# Shaping a minibinder for an Aminobacterium DUF503 protein

A phenylalanine on a strand of the target lies where two binder helices come to rest. The target is a DUF503 domain-containing protein from Aminobacterium, and the binder is a 68-residue miniprotein. Every structure and every effect on binding here is computed, not measured.

Target sequence: MKNNESILPYVGFFQVQIDIPACRSVKERRQVVRSLIDKIRRRWNVSAIDLGPENRWDQAYLAFSLVGTSYGMCKDRIEALKNFLEREEEMATFNIIHFWQEVDAYGDLSDAED

Starting binder: MTLLELMKETERAAPELLRRRKAGTLTAAERAALEFYIGTSEQLNEFLREYGQEPDARSQRDIDAFNS

Structure prediction before any mutation:
Amino acid sequence: MKNNESILPYVGFFQVQIDIPACRSVKERRQVVRSLIDKIRRRWNVSAIDLGPENRWDQAYLAFSLVGTSYGMCKDRIEALKNFLEREEEMATFNIIHFWQEVDAYGDLSDAED
Amino acid sequence: MTLLELMKETERAAPELLRRRKAGTLTAAERAALEFYIGTSEQLNEFLREYGQEPDARSQRDIDAFNS
């Protein structure tokens, strides 16, 4: 049994908007966001970004990317991460305001076929 | 702007962003976007490599410059 087929990677993107109601400074915001991103990175092989805003301590927009062998794999990983974020929300440090996600095949991303 | 659009715009700007990074003149937003582009590209190129595929030549050059 031999498989010599080319493999097409899938990329999952997701973005979350959070509210941090107890936060009282930009420094505290940075610590909350960094702690959350670090927790996620320890569990998933993802790239992560704090999109800001830099001048508000009560909000953050975070984005993540991940790669997988199929649409389903990426979607499952995003769902797992969303579930993790919802559990972290129960600890009352932040609230999830909005969540957005997208999964695309790598070739589709480069040419925007649809 | 979508995350895909951010990635594409960052890819287009990568040579200049890498120059500014070396010069220490990146803004926080530019640094974040560059790091997201590099990290995502590393994941994609590692995936391709694991399956015996050629990496994307442009992003691999950007990764190499980022890590140099």

That phenylalanine, target F13, meets binder L3 and M7 from helix 1 and F36 from helix 2. Helix 2 continues across target S47, S65 and V67 toward the loop holding target I7 and P9. Each round makes one binder mutation in the running best, which is replaced only when predicted binding improves.

## Round 1: L48W

What does a bulky tryptophan do late in helix 2?

Prediction: L48W leaves predicted binding about the same. Leucine rests against target P9, and tryptophan keeps that contact while reaching target Y106. The extra reach brings no evident benefit, so leucine stays.

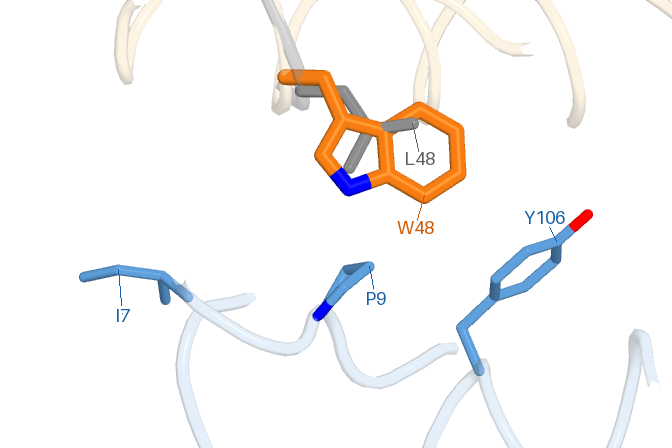
L48W beside target I7, P9 and Y106, with the old side chain gray, the new one orange and target residues blue. Only one of the repeated predictions is pictured each time, with dashes for its possible hydrogen bonds; some don't hold up in repeat predictions, and the text doesn't count them.

## Round 2: L44M

How does flexible methionine compare with leucine at position 44 of helix 2?

Prediction: The L44M variant is expected to bind about as well. It retains target P9, V67 and Y106 but loses V11. This greasy patch seems to accept either side chain, and the starting design remains the running best.

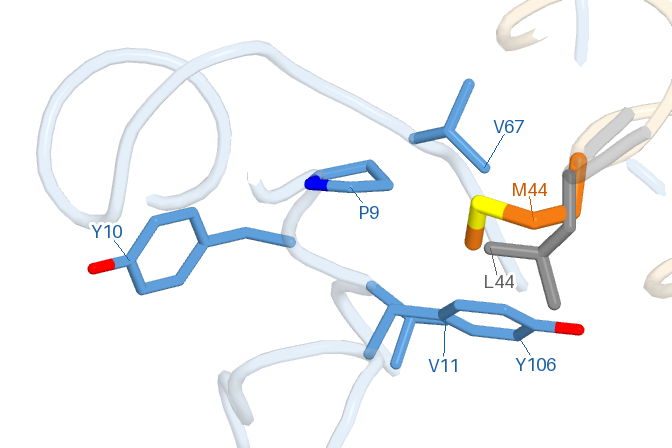
L44M among target P9, V11, V67 and Y106.

## Round 3: Y51M

What follows from removing the aromatic ring at the end of helix 2?

Prediction: Y51M makes little difference to predicted binding and is set aside. Tyrosine lies against target I7, which methionine only grazes, and binder F47 loses target I7 and G68. The tyrosine ring appears dispensable.

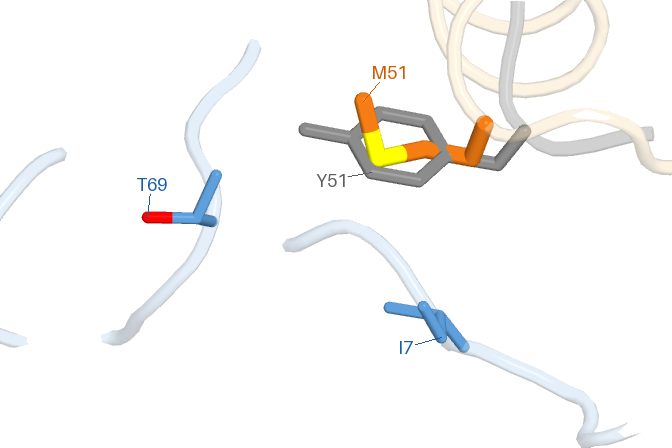
Y51M near target I7 and T69.

## Round 4: L3I

Does the branching of this helix 1 side chain matter?

Prediction: With L3I, predicted binding holds level, and leucine stays. Isoleucine gives up target F14 and Q15 but still meets F13, A63 and W100, which may be the more useful part of this surface.

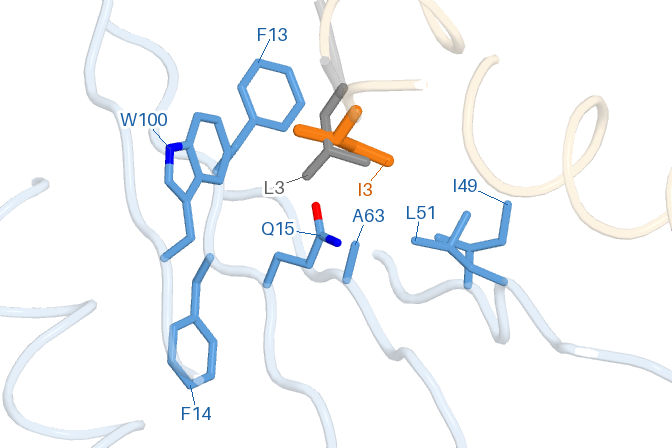
L3I with target F13, F14, Q15, A63 and W100.

## Round 5: A33P

How does helix 2 respond to proline at position 33?

Prediction: A33P is expected to be a comparable binder and is not kept. Neither residue makes lasting contact with the target. Proline often disturbs helices, but this spot in the earlier part of the helix apparently accommodates it.

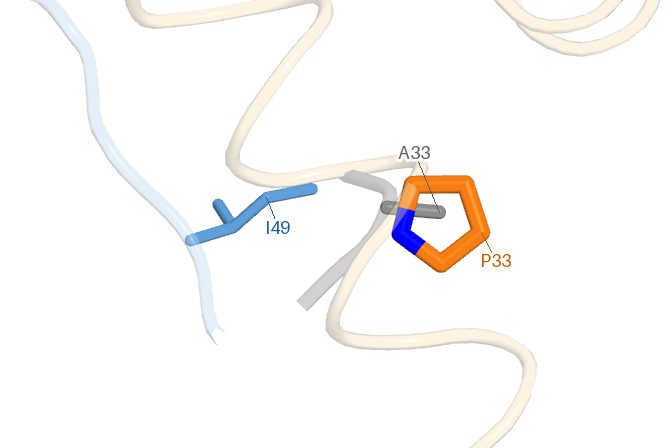
A33P with target I49.

## Round 6: T40I

What happens when a hydroxyl in the middle of helix 2 gives way to hydrocarbon?

Prediction: Predicted binding is weaker with T40I, so threonine stays. Threonine hydrogen-bonds to target S65 and, through its backbone, to target S47. Isoleucine touches target F13 and S65 but makes neither bond, and binder L3 and M7 lose contacts too. Covering a serine hydroxyl without offering a polar partner is a likely cost.

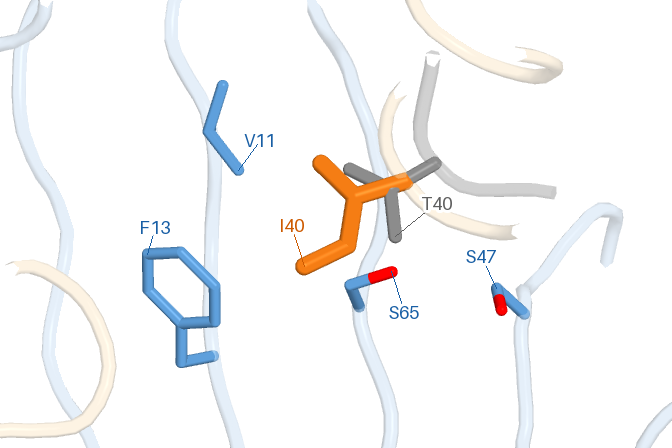
T40I beside target F13, S47 and S65.

## Round 7: E11R

What does reversing a charge on helix 1 do?

Prediction: E11R is expected to be a stronger binder and becomes the running best. Glutamate has no stable partner on the target, whereas arginine forms a salt bridge with target E113. Binder K8 also gains contact with target A112. This helical stretch of the target carries both D108 and E113, so a positive charge probably suits it better than a negative one.

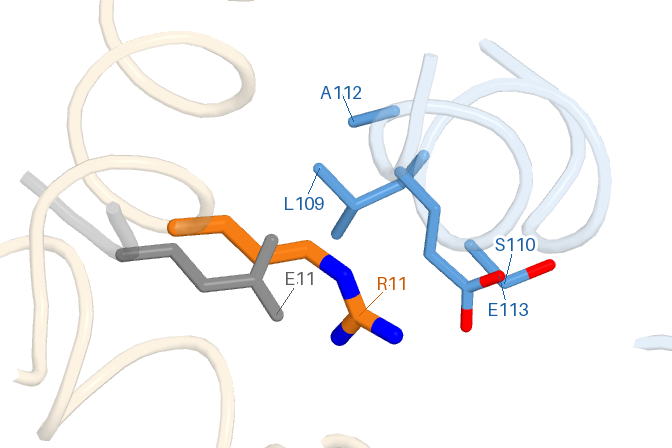
E11R facing target L109, S110, A112 and E113.

## Round 8: L48E

How does a charged residue fare at position 48?

Prediction: L48E leaves modelled binding close to that of the running best and is dropped. Glutamate only brushes target I7 and P9, where leucine sits against P9, and binder L4 and K8 lose target L109 and A112, respectively. With tryptophan also neutral, position 48 looks permissive.

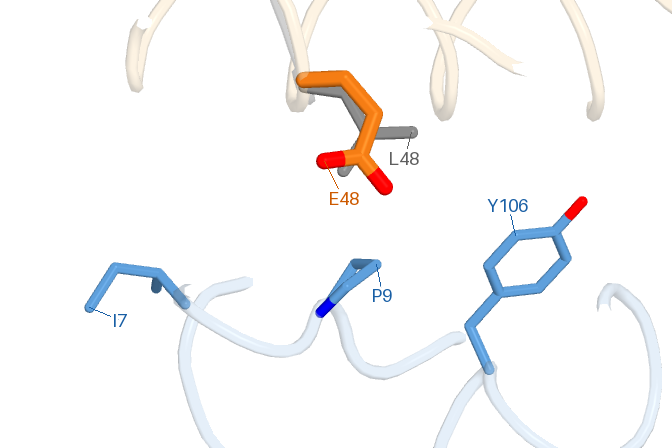
L48E near target I7, P9 and Y106.

## Round 9: T40N

What if position 40 carries an amide?

Prediction: Expected binding is essentially unchanged by T40N, and threonine stays. Asparagine loses the backbone bond to target S47 but hydrogen-bonds to target S65 and Y106. Set beside isoleucine, this suggests that a polar partner for S65 matters more than the exact residue supplying it.

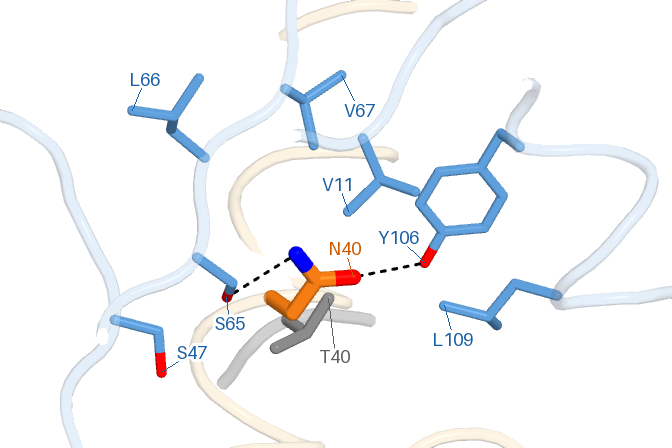
T40N among target S47, S65, V67 and Y106.

## Round 10: A28P

What does proline do near the start of helix 2?

Prediction: A28P has no clear effect on predicted binding and is not carried forward. Alanine's glancing contact with target E54 disappears, and other contacts hold. The first turn of a helix generally accepts proline, because its backbone amides need no partners within the helix.

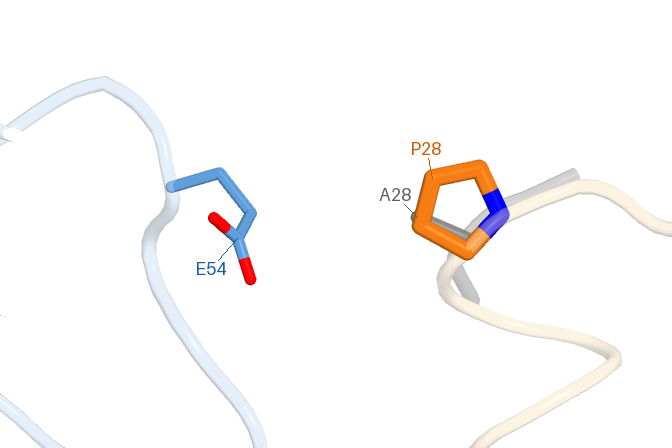
A28P with target E54.

## Round 11: L44P

What does proline do at position 44, farther along the same helix?

Prediction: L44P is expected to be a far weaker binder and is rejected. Leucine nestles among target P9, V11, V67 and Y106, but the proline variant cannot be placed reliably, so its contacts are unknown. Proline lacks a backbone amide hydrogen and plausibly distorts the helix where it crosses the target.

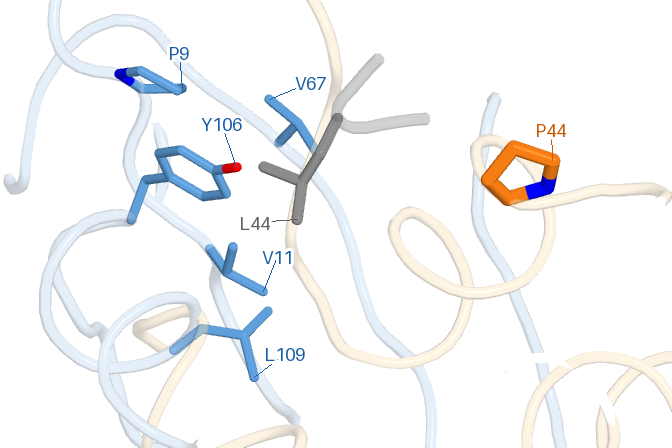
L44P, with the variant laid onto the earlier design's pose, near target P9, V11, V67 and Y106.

## Round 12: Y51H

How does a smaller ring fare at position 51?

Prediction: Y51H gives similar predicted binding, so tyrosine stays. Histidine preserves the contact with target I7, although binder Q53 loses its hydrogen bond to target S6. That bond seems to contribute little.

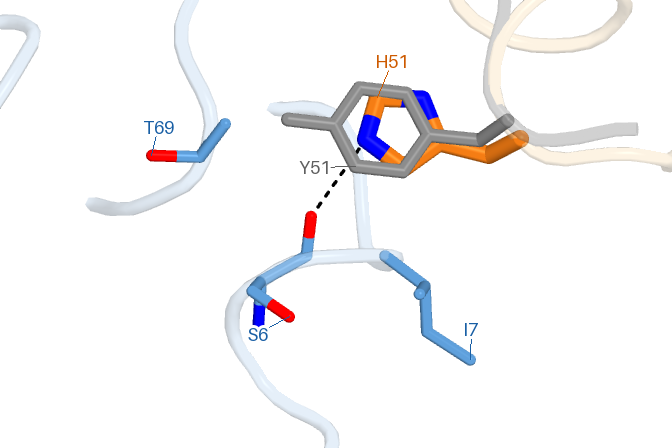
Y51H beside target S6, I7 and T69.

## Round 13: Q43V

What comes of trading a helix 2 glutamine for a small hydrophobic residue?

Prediction: The Q43V variant is expected to match the running best and is not adopted. Glutamine hydrogen-bonds to target S47 and S65 and touches V46 and V67. Valine forfeits those bonds but contacts target N45, V46 and V67. Nonpolar contact may roughly repay the lost bonds.

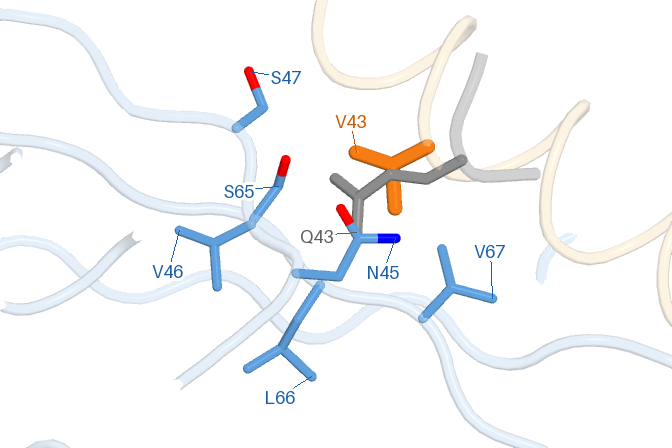
Q43V among target N45, V46, S47, S65 and V67.

## Round 14: Y51P

What happens when helix 2 ends in proline?

Prediction: Y51P weakens predicted binding and is discarded. Unlike tyrosine, proline has no settled contact with the target. Binder Q53 also loses its bond to target S6 and its contact with I7, and binder F47 loses target G68. Since methionine and histidine are tolerated here, a disturbed backbone is a likelier cause than the missing ring.

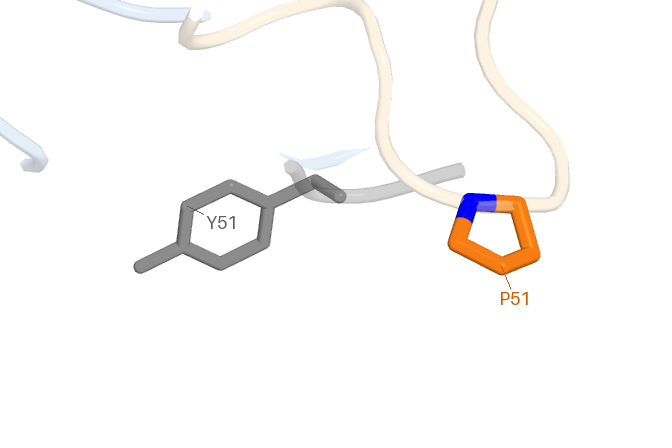
Y51P, with the old binder laid onto the new pose and no target residue close enough to draw.

## Round 15: L44V

What does a shorter, branched side chain do at position 44?

Prediction: Predicted binding is stronger with L44V, which joins E11R in the running best. Valine keeps target Y106 but gives up P9, V11 and V67. Elsewhere, binder R11 gains target S110 and binder Q53 loses its bond to target S6. The contacts do not readily explain the gain, though a smaller residue might let the binder settle differently.

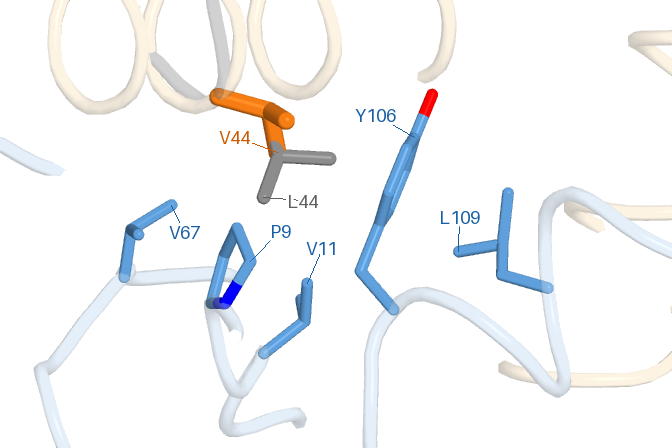
L44V with target P9, V11, V67 and Y106.

## Round 16: Q43W

How does a large aromatic residue fare at position 43?

Prediction: Q43W brings no real change in expected binding and is left behind. Tryptophan lies along target N45, V46 and S47, replacing glutamine's hydrogen bonds with one to the V46 backbone. Binder G39 and T40 lose their backbone bonds to target S47. Gains and losses appear to cancel.

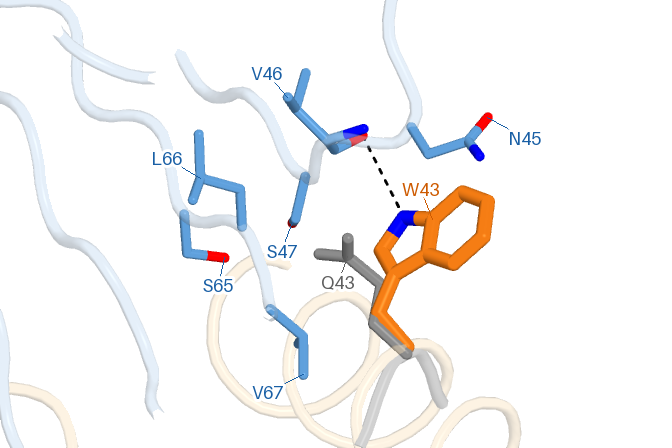
Q43W beside target N45, V46, S47 and S65.

## Round 17: Q43L

How does leucine fare at the same position?

Prediction: The Q43L variant is expected to be a stronger binder and becomes the running best. Leucine sheds glutamine's hydrogen bonds and covers target N45, V46 and S47, and binder G39 and T40 again lose their bonds to S47. On helix 1, binder L4 gains target E102 and binder K8 bonds to the backbone of target D108. Leucine's intermediate size may fit better than valine or tryptophan, although valine was tried before neighboring position 44 changed.

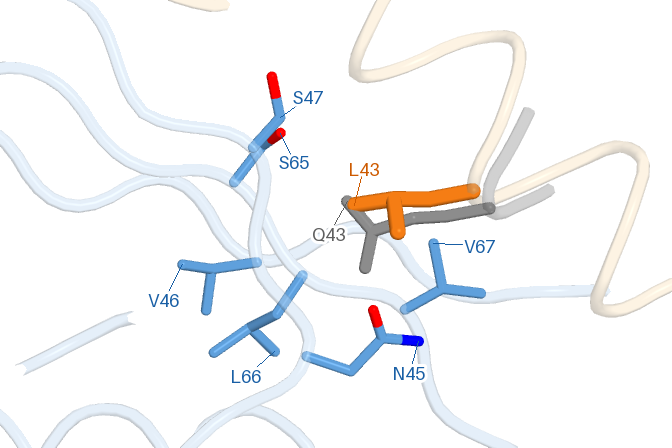
Q43L among target N45, V46, S47, S65 and V67.

## Round 18: L4F

What does an aromatic ring do at position 4 of helix 1?

Prediction: L4F leaves computed binding much as it is, and leucine stays. Phenylalanine retains target F13, D104 and L109 and exchanges E102 for D108. Binder T2 and L3 lose target W100, so the ring seems to redistribute contact without improving it.

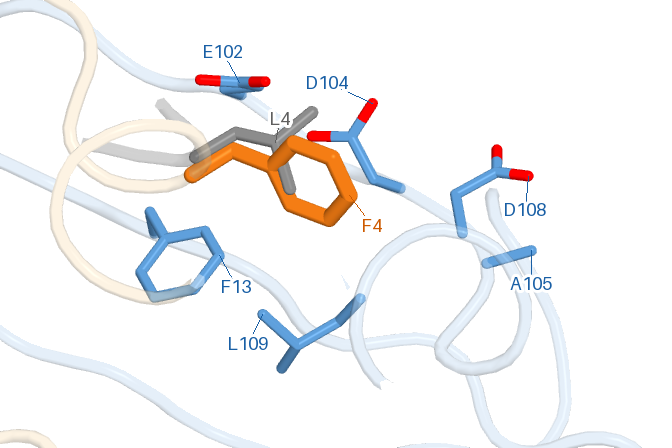
L4F with target F13, E102, D104, D108 and L109.

## Round 19: A32V

What comes of a slightly larger side chain early in helix 2?

Prediction: A32V is expected to bind about equally well and is not retained. Alanine skims target I49, D50 and L51, while valine makes fuller contact with I49 and L51. Closer contact at this edge apparently adds little.

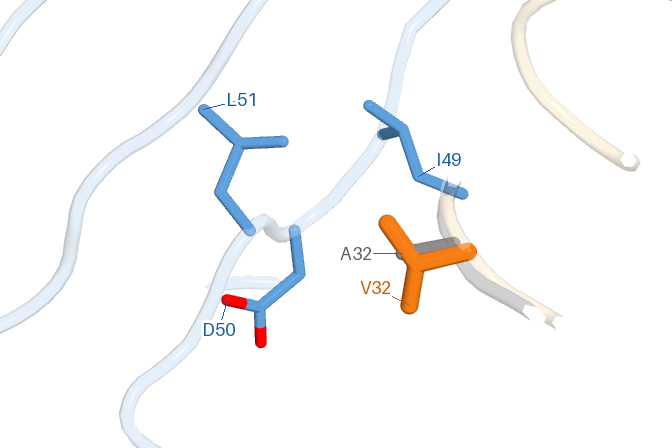
A32V near target I49, D50 and L51.

## The final design

The best design overall carries E11R, Q43L and L44V. Its predicted binding is far stronger than that of the start, and its interface is modelled with confidence.

Final binder: MTLLELMKETRRAAPELLRRRKAGTLTAAERAALEFYIGTSELVNEFLREYGQEPDARSQRDIDAFNS

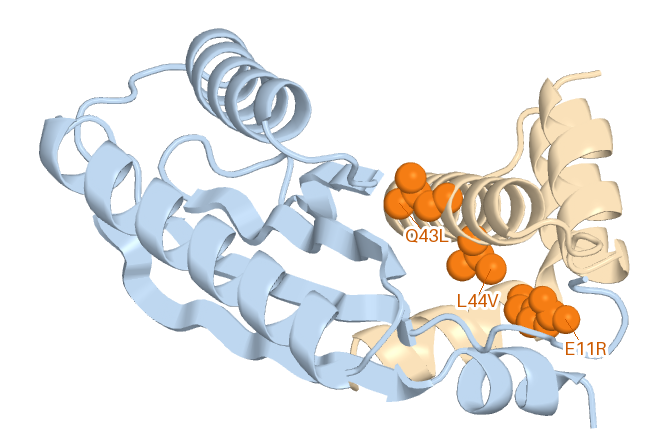
The whole final complex, with the target pale blue, the binder pale orange and the side chains changed by E11R, Q43L and L44V as orange spheres.

## What this target wants

The predictions favor a hydrophobic face laid across the target's strands. Binder L3, L4, M7 and F36 gather around target F13, while binder F47 covers target I7, P9 and V67. M7, F36 and F47 are never mutated, so their importance is inferred from contacts alone.

Within that face, the favored choices are a small polar residue at binder position 40 to hydrogen-bond with target S65, leucine at 43 against target N45, V46 and S47, and compact valine at 44 beside target Y106. On helix 1, the predictions favor a positive arginine at 11 opposite target E113.

They disfavor hydrophobic isoleucine at binder position 40 and proline at 51 or, above all, 44, although proline is tolerated at 28 and 33. Added bulk at 4, 32 or 48 brings no predicted gain, so touching more of this target is not enough to make a better design.